# Mutating a nanobody against a Cytophagia DUF2007 protein

The target was a DUF2007 domain-containing protein from Cytophagia, and the sequence used may be a single domain of it.

Target sequence: MEDWKIIGQSRTGIDLEVQKGLLEEIHQIPAVVVNKKFSAYDLGSWELYVHKDDFERADLILNKQ

Starting nanobody (VHH): QVQLVESGGGLVQAGGSLRLSCTASGRTFGISYMAWFRQAPGKEREFLATVDLNIDGTYYMDSVKGRFTISRDKGKNTVYLQMDSLKPEDTAVYYCTAYQKGYGGTFYWGQGTQVTVSS

This is the structural model for those sequences.
């Protein structure tokens, strides 16, 4: 079990790598990109996680206007 | 929708410099960061640098850190990539990208501009 929360999802992962760099290097929020795709039918997605303690700040940076 | 237009690409000798620019137009409200990628022949697209348009924070991948500088015009949706000390391995199509909040989170791509660095 982890205290990490999903904050983003993408089929390609390329945008999540930018968001990881944005969070970690610009805003000093640790972030993890995980590939959750299944091989045969391209099921699932890439996911971006942050620690629960950082979630609200990261959500403001990435998703809120 | 958003349209991204890159310019400034071309042919340059090794050790030279180029300045790329990219302007977002259309329904640009909510663009929160812009970024540069490149793709060399036979390779996957490579993330290079991003700028957060709200705080002007920047981030660079190690491959270009110290040689490339991302910047933007304050209050505008224009981003620049200053490329110095260019090497033949920097030869690629360079793409501008933008991320827009408020529409389910949409990531836009420009058509790209060719940079060719001769030895």
């Amino acid at each position: 079990m982890e205290d990490w929360k999903i904050i983003g999802q993408s089929r390609t992962g390329i945008d999540l790598e930018v968001q990881k760099g944005l969070l970690e290097e610009i805003h000093q929020i640790p972030a993890v990109v995980v590939n959750k795709k299944f091989s045969a039918y391209d099921l699932g997605s890439w996911e971006l996680y942050v620690h629960k303690d950082d979630f609200e700040r990261a959500d403001l940076i990435l998703n809120k206007q | 929708q958003v349209q991204l237009v890159e310019s400034g690409g071309g042919l340059v000798q090794a050790g030279g410099s180029l300045r790329l620019s990219c302007t977002a137009s259309g329904r640009t409200f909510g663009i929160s960061y812009m970024a540069w990628f490149r793709q060399a022949p036979g390779k996957e697209r490579e993330f290079l640098a991003t700028v957060d348009l709200n705080i002007d924070g920047t981030y660079y991948m190690d491959s270009v850190k110290g040689r490339f500088t991302i910047s933007r015009d304050k209050g505008k949706n224009t981003v620049y990539l200053q490329m110095d000390s260019l090497k033949p391995e920097d030869t690629a199509v360079y793409y501008c990208t933008a991320y827009q909040k408020g529409y389910g989170g949409t990531f836009y791509w420009g058509q790209g501009t060719q940079v060719t660095v001769s030895s």

The site examined on the target comprised a strand (I6 to Q9), a helical stretch mixing greasy and polar side chains (I14 to H27), and a helical end and tail (L60 to Q65). Numbering is sequential along each chain, with no antibody scheme applied.

All structures and binding effects were computed, and none was measured. Each mutant was compared with the template, the best design up to that point. Mutated positions always belong to the binder.

## T106E

T106, in CDR3, had no assignable partner, because the starting nanobody could not be placed reliably on the target. Entry T106E — predicted effect: neutral for binding. The added negative charge left the placement unresolved.

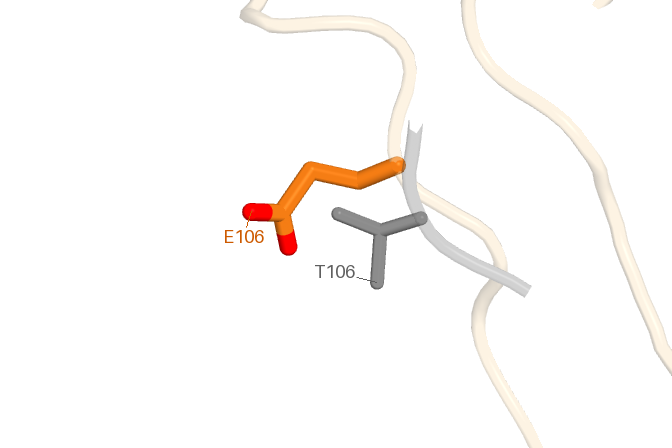
T106E, with no target residue near enough to draw; close-ups show old side chains in gray, new ones in orange and target residues in blue. Each close-up shows one of several predicted models, with close polar atoms joined by dashes; the text follows the consensus of the predictions, so the two can differ.

## F29S

F29, in CDR1, also lacked known contacts. F29S was worth a look, though it did not move predicted binding. Trading the ring for a small polar group produced no dependable pose.

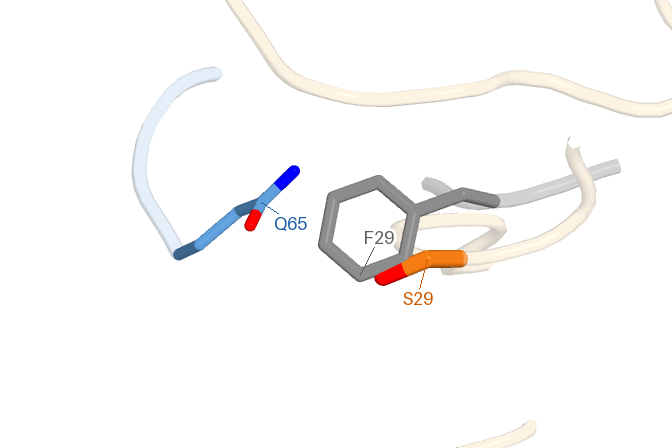
F29S with target Q65.

## F29T

The same phenylalanine became a β-branched threonine. Honestly, the F29T mutant looked like a wash in the prediction. Its position on the target remained uncertain.

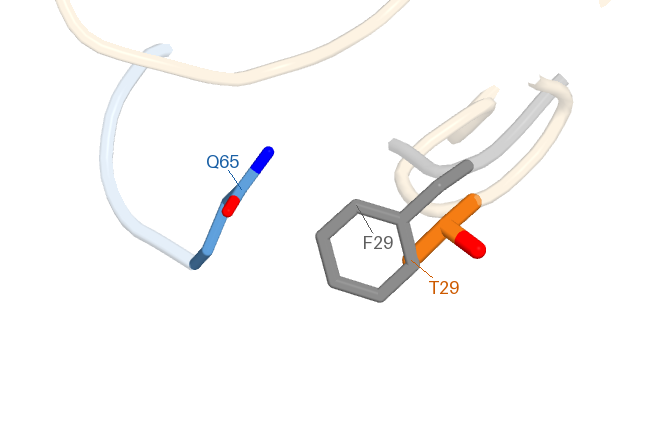
F29T with target Q65.

## G30Y

G30, also in CDR1, had no established partner. Entry G30Y — computed effect: neutral for binding. Adding a large ring did not settle the complex.

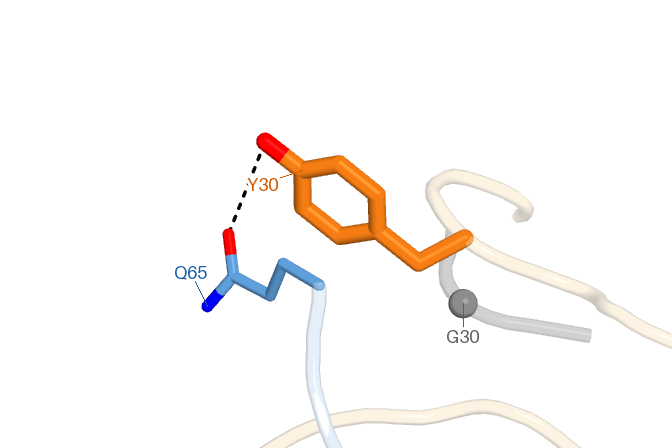
G30Y with target Q65.

## Y33S/D52L/T58I/F107Y

These mutations spanned all three CDRs, at residues whose contacts were still undefined. The combination was worth a look, but it impaired predicted binding. With no trustworthy pose on either side, contacts could not explain the drop, and no single mutation could be blamed.

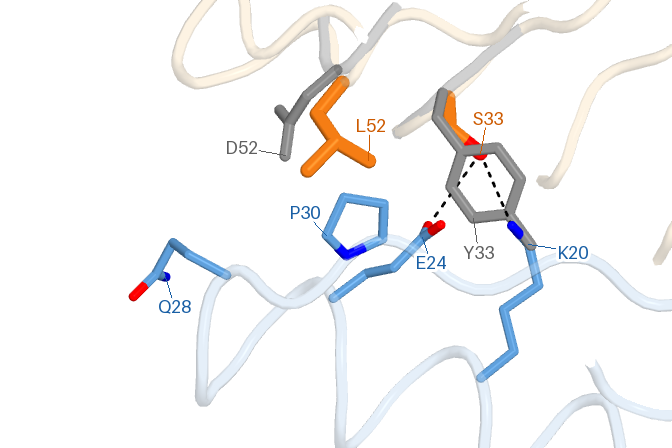
Y33S and D52L with target K20, E24, Q28 and P30, the old binder laid onto the new pose.

## F29Y

F29, still without a defined partner, kept its ring and gained a hydroxyl. Honestly, the modelled F29Y mutant looked no different. Small, branched and aromatic replacements here had all left the nanobody unplaced.

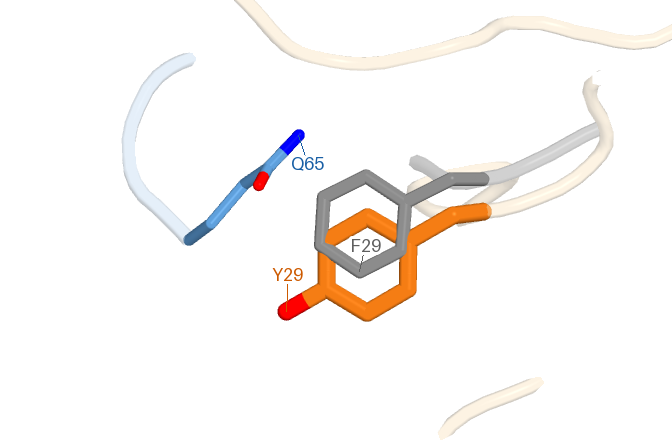
F29Y with target Q65.

## F107Y

F107, a CDR3 residue with no assigned contacts, was now mutated alone. Entry F107Y — predicted effect: neutral for binding. The pose stayed uncertain, and the starting sequence remained the template.

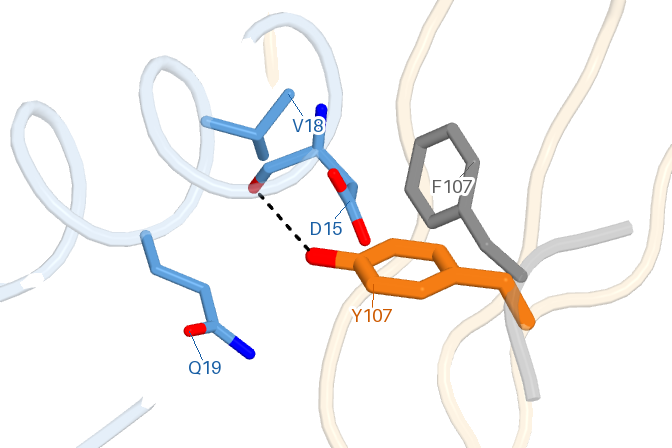
F107Y with target D15, V18 and Q19.

## Y99W

Y99, near the start of CDR3, had no known partner either. Y99W was worth a look, because it greatly improved predicted binding. A credible pose emerged, with W99 hydrogen bonding to the backbone of target L62. The indole NH probably offered a donor in a position that the tyrosine hydroxyl could not match. This mutant became the template.

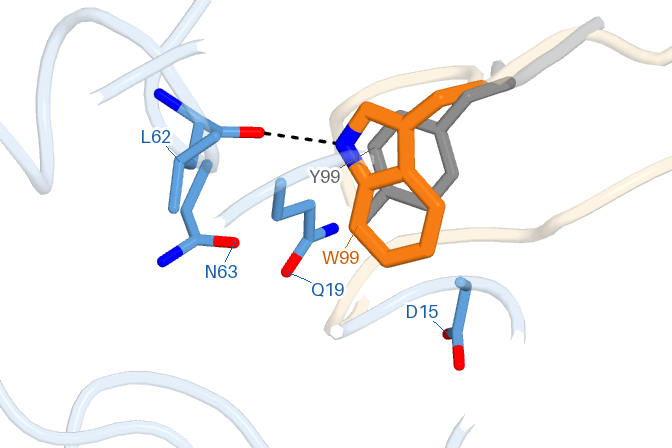
Y99W with target D15, Q19, L62 and N63.

## Y103F

In the new template, Y103 of CDR3 made no persistent contact with the target. Honestly, the Y103F mutant looked like a step backward in the prediction. F103 found no lasting partner either, so the contacts did not explain the cost of removing the hydroxyl.

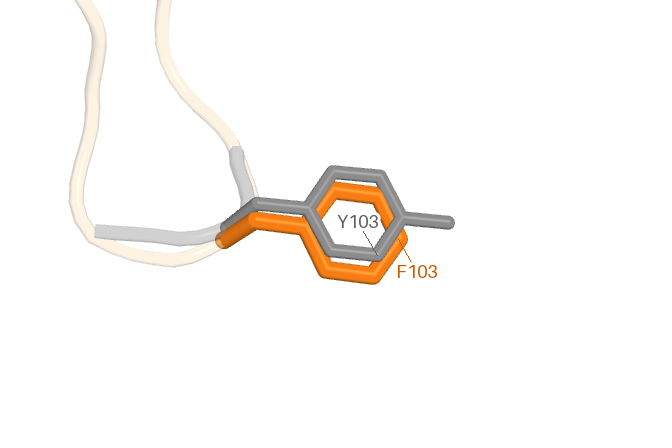
Y103F, with no target residue near enough to draw.

## F107I

F107 rested against target D15. Entry F107I — computed effect: unfavorable for binding. I107 still touched D15, and binder W99 gained contact with target Q19, yet the mutant was not kept. A flat ring may have covered this part of the helix better than a shorter, branched side chain.

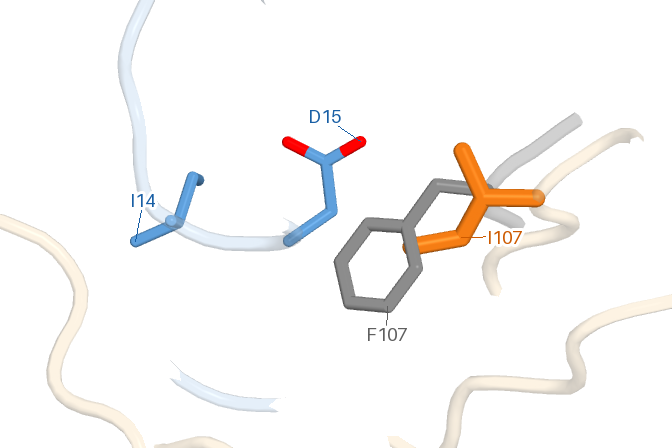
F107I with target I14 and D15.

## Y59W

Y59, in CDR2, lay across target G21, E25 and I26. Y59W was worth a look, though it left predicted binding about where it was. W59 kept those partners and reached V18, while binder K101 gained contact with target I61. Meanwhile, binder T50 lost target V18 and binder W109 lost target I14. Gains and losses may have cancelled, and the template kept Y59.

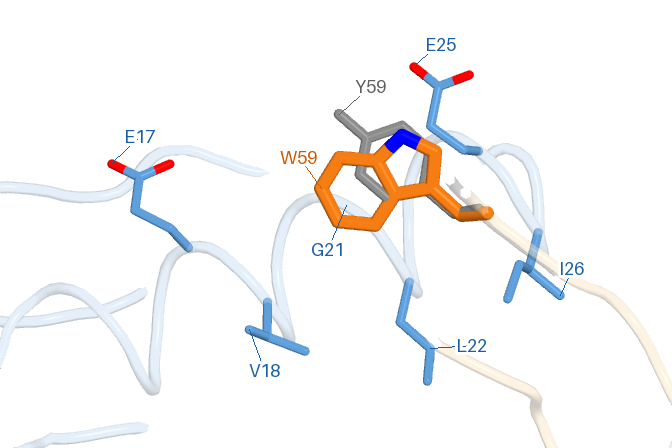
Y59W with target E17, V18, G21, L22, E25 and I26.

## F29R/Y33F/T50D/G57S

In CDR1, F29 touched target Q65, while Y33 sat against V18, Q19 and L22 and hydrogen bonded to Q19. In CDR2, T50 met target V18 and G57 grazed I26. Honestly, this mutant looked like a large step backward in the model. It could no longer be placed reliably. An aspartate beside greasy V18 could have been costly, but the four mutations were not separated here.

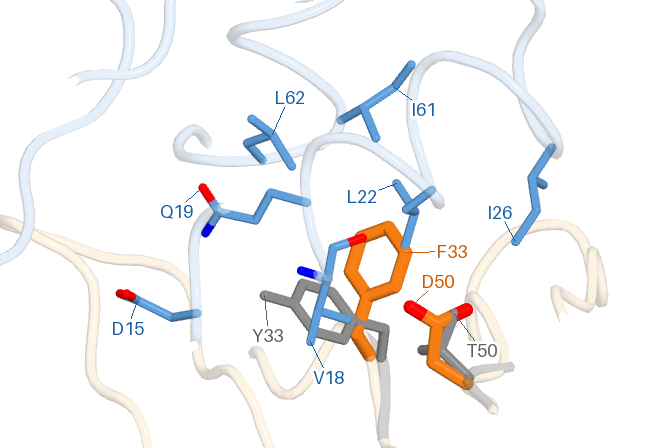
Y33F and T50D with target residues including V18, Q19 and L22, the mutant laid onto the earlier design's pose.

## G57S

G57, only brushing target I26, was mutated alone. Entry G57S — predicted effect: strongly unfavorable for binding. The defined pose vanished, so this mutation could by itself have accounted for the preceding loss. So light a contact explained little. Glycine may have allowed a CDR2 backbone turn, or a close approach to the helix, that a side chain would disturb.

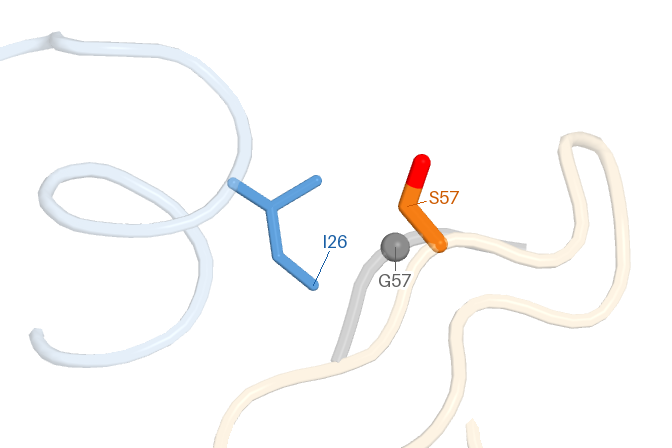
G57S with target I26.

## K101N

K101, in CDR3, hydrogen bonded to the backbones of target L60, I61 and K64 and lay along L62 to Q65. Its own backbone also bonded to Q65. K101N was worth a look, but it severely impaired predicted binding. No reliable pose survived. The end of a helix exposes carbonyl oxygens that suit a positive group, and short, neutral asparagine probably lacked both the reach and the charge to cap them.

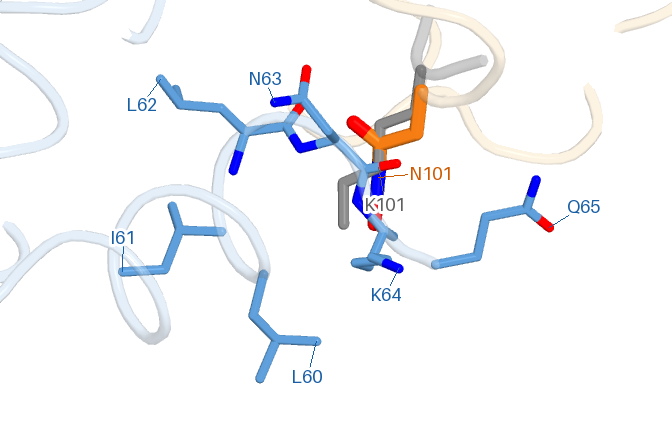
K101N with target L60 through Q65.

## T50W/I55L/G57L/K101A

T50 touched target V18, I55 leaned on I26 and H27, G57 skimmed I26, and K101 held the C-terminal end. Honestly, this mutant looked far worse in the prediction. Its placement became uncertain. Losing G57 and K101, each already sensitive alone, was a plausible cause, which left T50W and I55L impossible to judge.

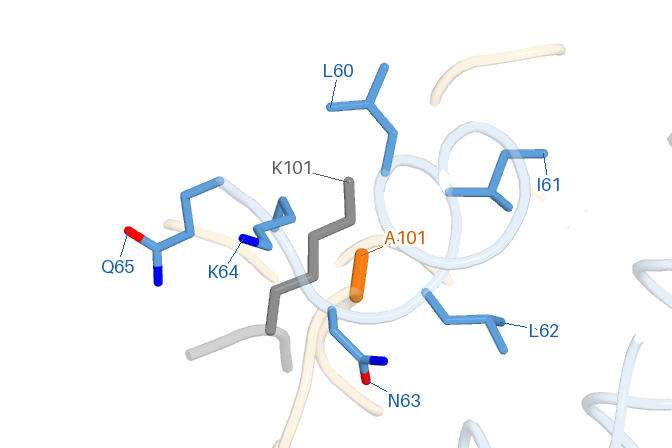
K101A with target L60 through Q65, the mutant laid onto the earlier design's pose.

## S32D/D56G/G57T/W99F

S32 in CDR1 grazed target I61, D56 in CDR2 had no stable partner, G57 brushed I26, and W99 bonded to the L62 backbone. Entry S32D/D56G/G57T/W99F — computed effect: strongly unfavorable for binding. The pose was again lost. Phenylalanine has no side-chain donor, and G57 had been replaced too, so either change might have contributed, as might the other two.

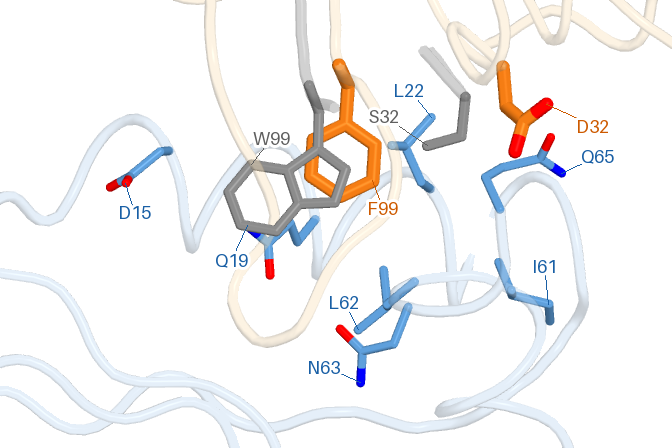
W99F and S32D with target residues including Q19, I61 and L62.

## Y33F/Y59W/W99Q/Y103F

Y33 covered target V18, Q19 and L22 and bonded to Q19, while Y59 lay on G21, E25 and I26. W99 bonded to the L62 backbone, and Y103 had no regular partner. The combination was worth a look, because it improved predicted binding, and it became the template.

F33 and W59 kept the packing of the residues they replaced. F33 could not hydrogen bond to target Q19, but Q99 now did, and binder G102 formed a backbone-to-backbone bond with target L62. F103 settled on the strand from I6 to Q9, with its backbone bonded to N63. In exchange, binder T50 lost V18, and K101 gave up its hydrogen bonds to L60 and Q65.

Alone, Y103F had lowered predicted binding and Y59W had been neutral. The smaller, flexible Q99 may have let CDR3 rearrange and bring F103 to the strand, but the gain could only be credited to the set.

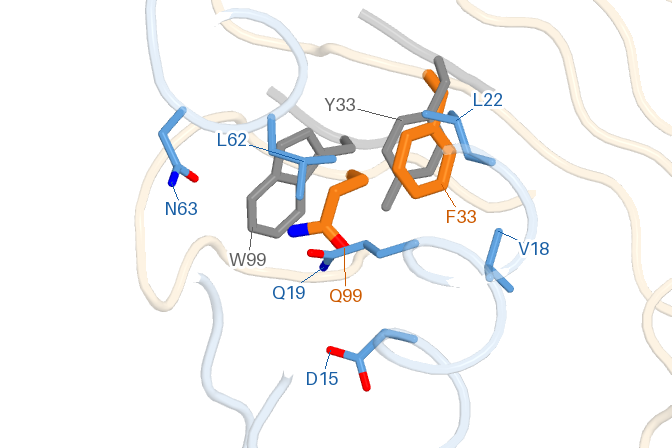
Y33F and W99Q with target D15, V18, Q19, L22, L62 and N63.

## G30S/F33Y/N54R/G102A

G30 grazed target Q65, F33 covered V18, Q19 and L22, N54 in CDR2 brushed I61, and G102 paired with the L62 backbone. Honestly, this mutant looked like a major setback in the model. No dependable pose remained. Alanine might have distorted the backbone at 102, or the restored hydroxyl at 33 might have crowded Q99, but no mutation was isolated.

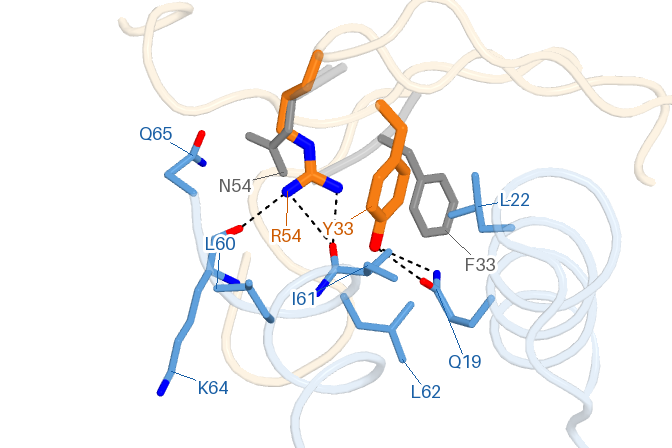
F33Y and N54R with target residues including Q19, L22, I61 and L62.

## N54D

N54 made only glancing contact with target I61. Entry N54D — predicted effect: favorable for binding. D54 touched I61 just as lightly, so the contacts did not explain the gain. The carboxylate may have steadied the CDR2 loop. The mutation was kept.

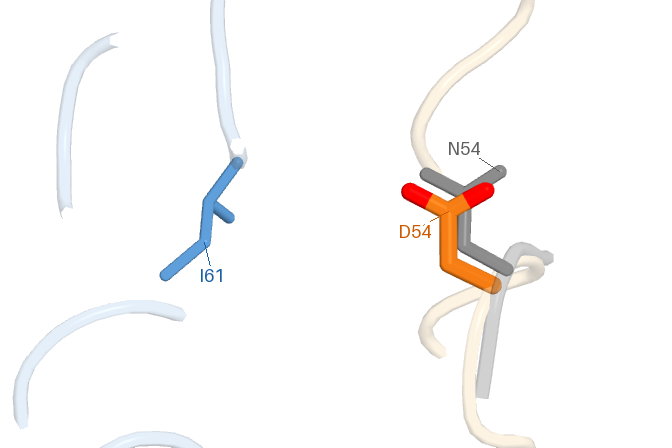
N54D with target I61.

## The resulting design

The best design overall carried Y33F/N54D/Y59W/Y99Q/Y103F relative to the start. Its predicted binding was far better than that of the starting nanobody, although confidence in the modelled interface was only moderate.

Final sequence: QVQLVESGGGLVQAGGSLRLSCTASGRTFGISFMAWFRQAPGKEREFLATVDLDIDGTWYMDSVKGRFTISRDKGKNTVYLQMDSLKPEDTAVYYCTAQQKGFGGTFYWGQGTQVTVSS

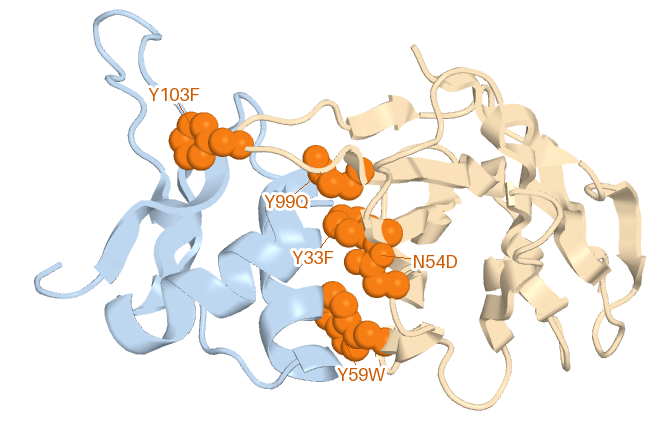
The final complex, with the target in pale blue, the binder in pale orange and side chains that differ from the start as orange spheres.

## What the target wanted from a binder

Along the target's I14 to H27 helix, the predictions favored a largely aromatic surface. Binder F33 covered V18, Q19 and L22, F107 met D15, and framework residues F37, F47 and W109 covered I14 and V18 between them. Either tyrosine or tryptophan at 59 suited the patch around G21, where the target's missing side chain leaves room for a ring. At the far end, binder I55 lay against I26 and H27, and D52 hydrogen bonded to H27.

At the target's C-terminal end, the predictions favored partners for exposed backbone: a long, positive K101 and the main chain of G102 and F103, with binder F29 resting on Q65. Position 99 did best with a well-placed hydrogen-bonding side chain, either tryptophan reaching L62 or, alongside three other mutations, glutamine reaching Q19. Only in that combination did F103 engage the strand. Aspartate was preferred to asparagine at 54.

The predictions argued against replacing G57, shortening or neutralizing K101, swapping F107 for isoleucine, and making Y103F alone in the W99 background. Replacing G102 was suspect, though never tested alone. Neutral results obtained before a pose existed said little about what those positions would tolerate in the final complex.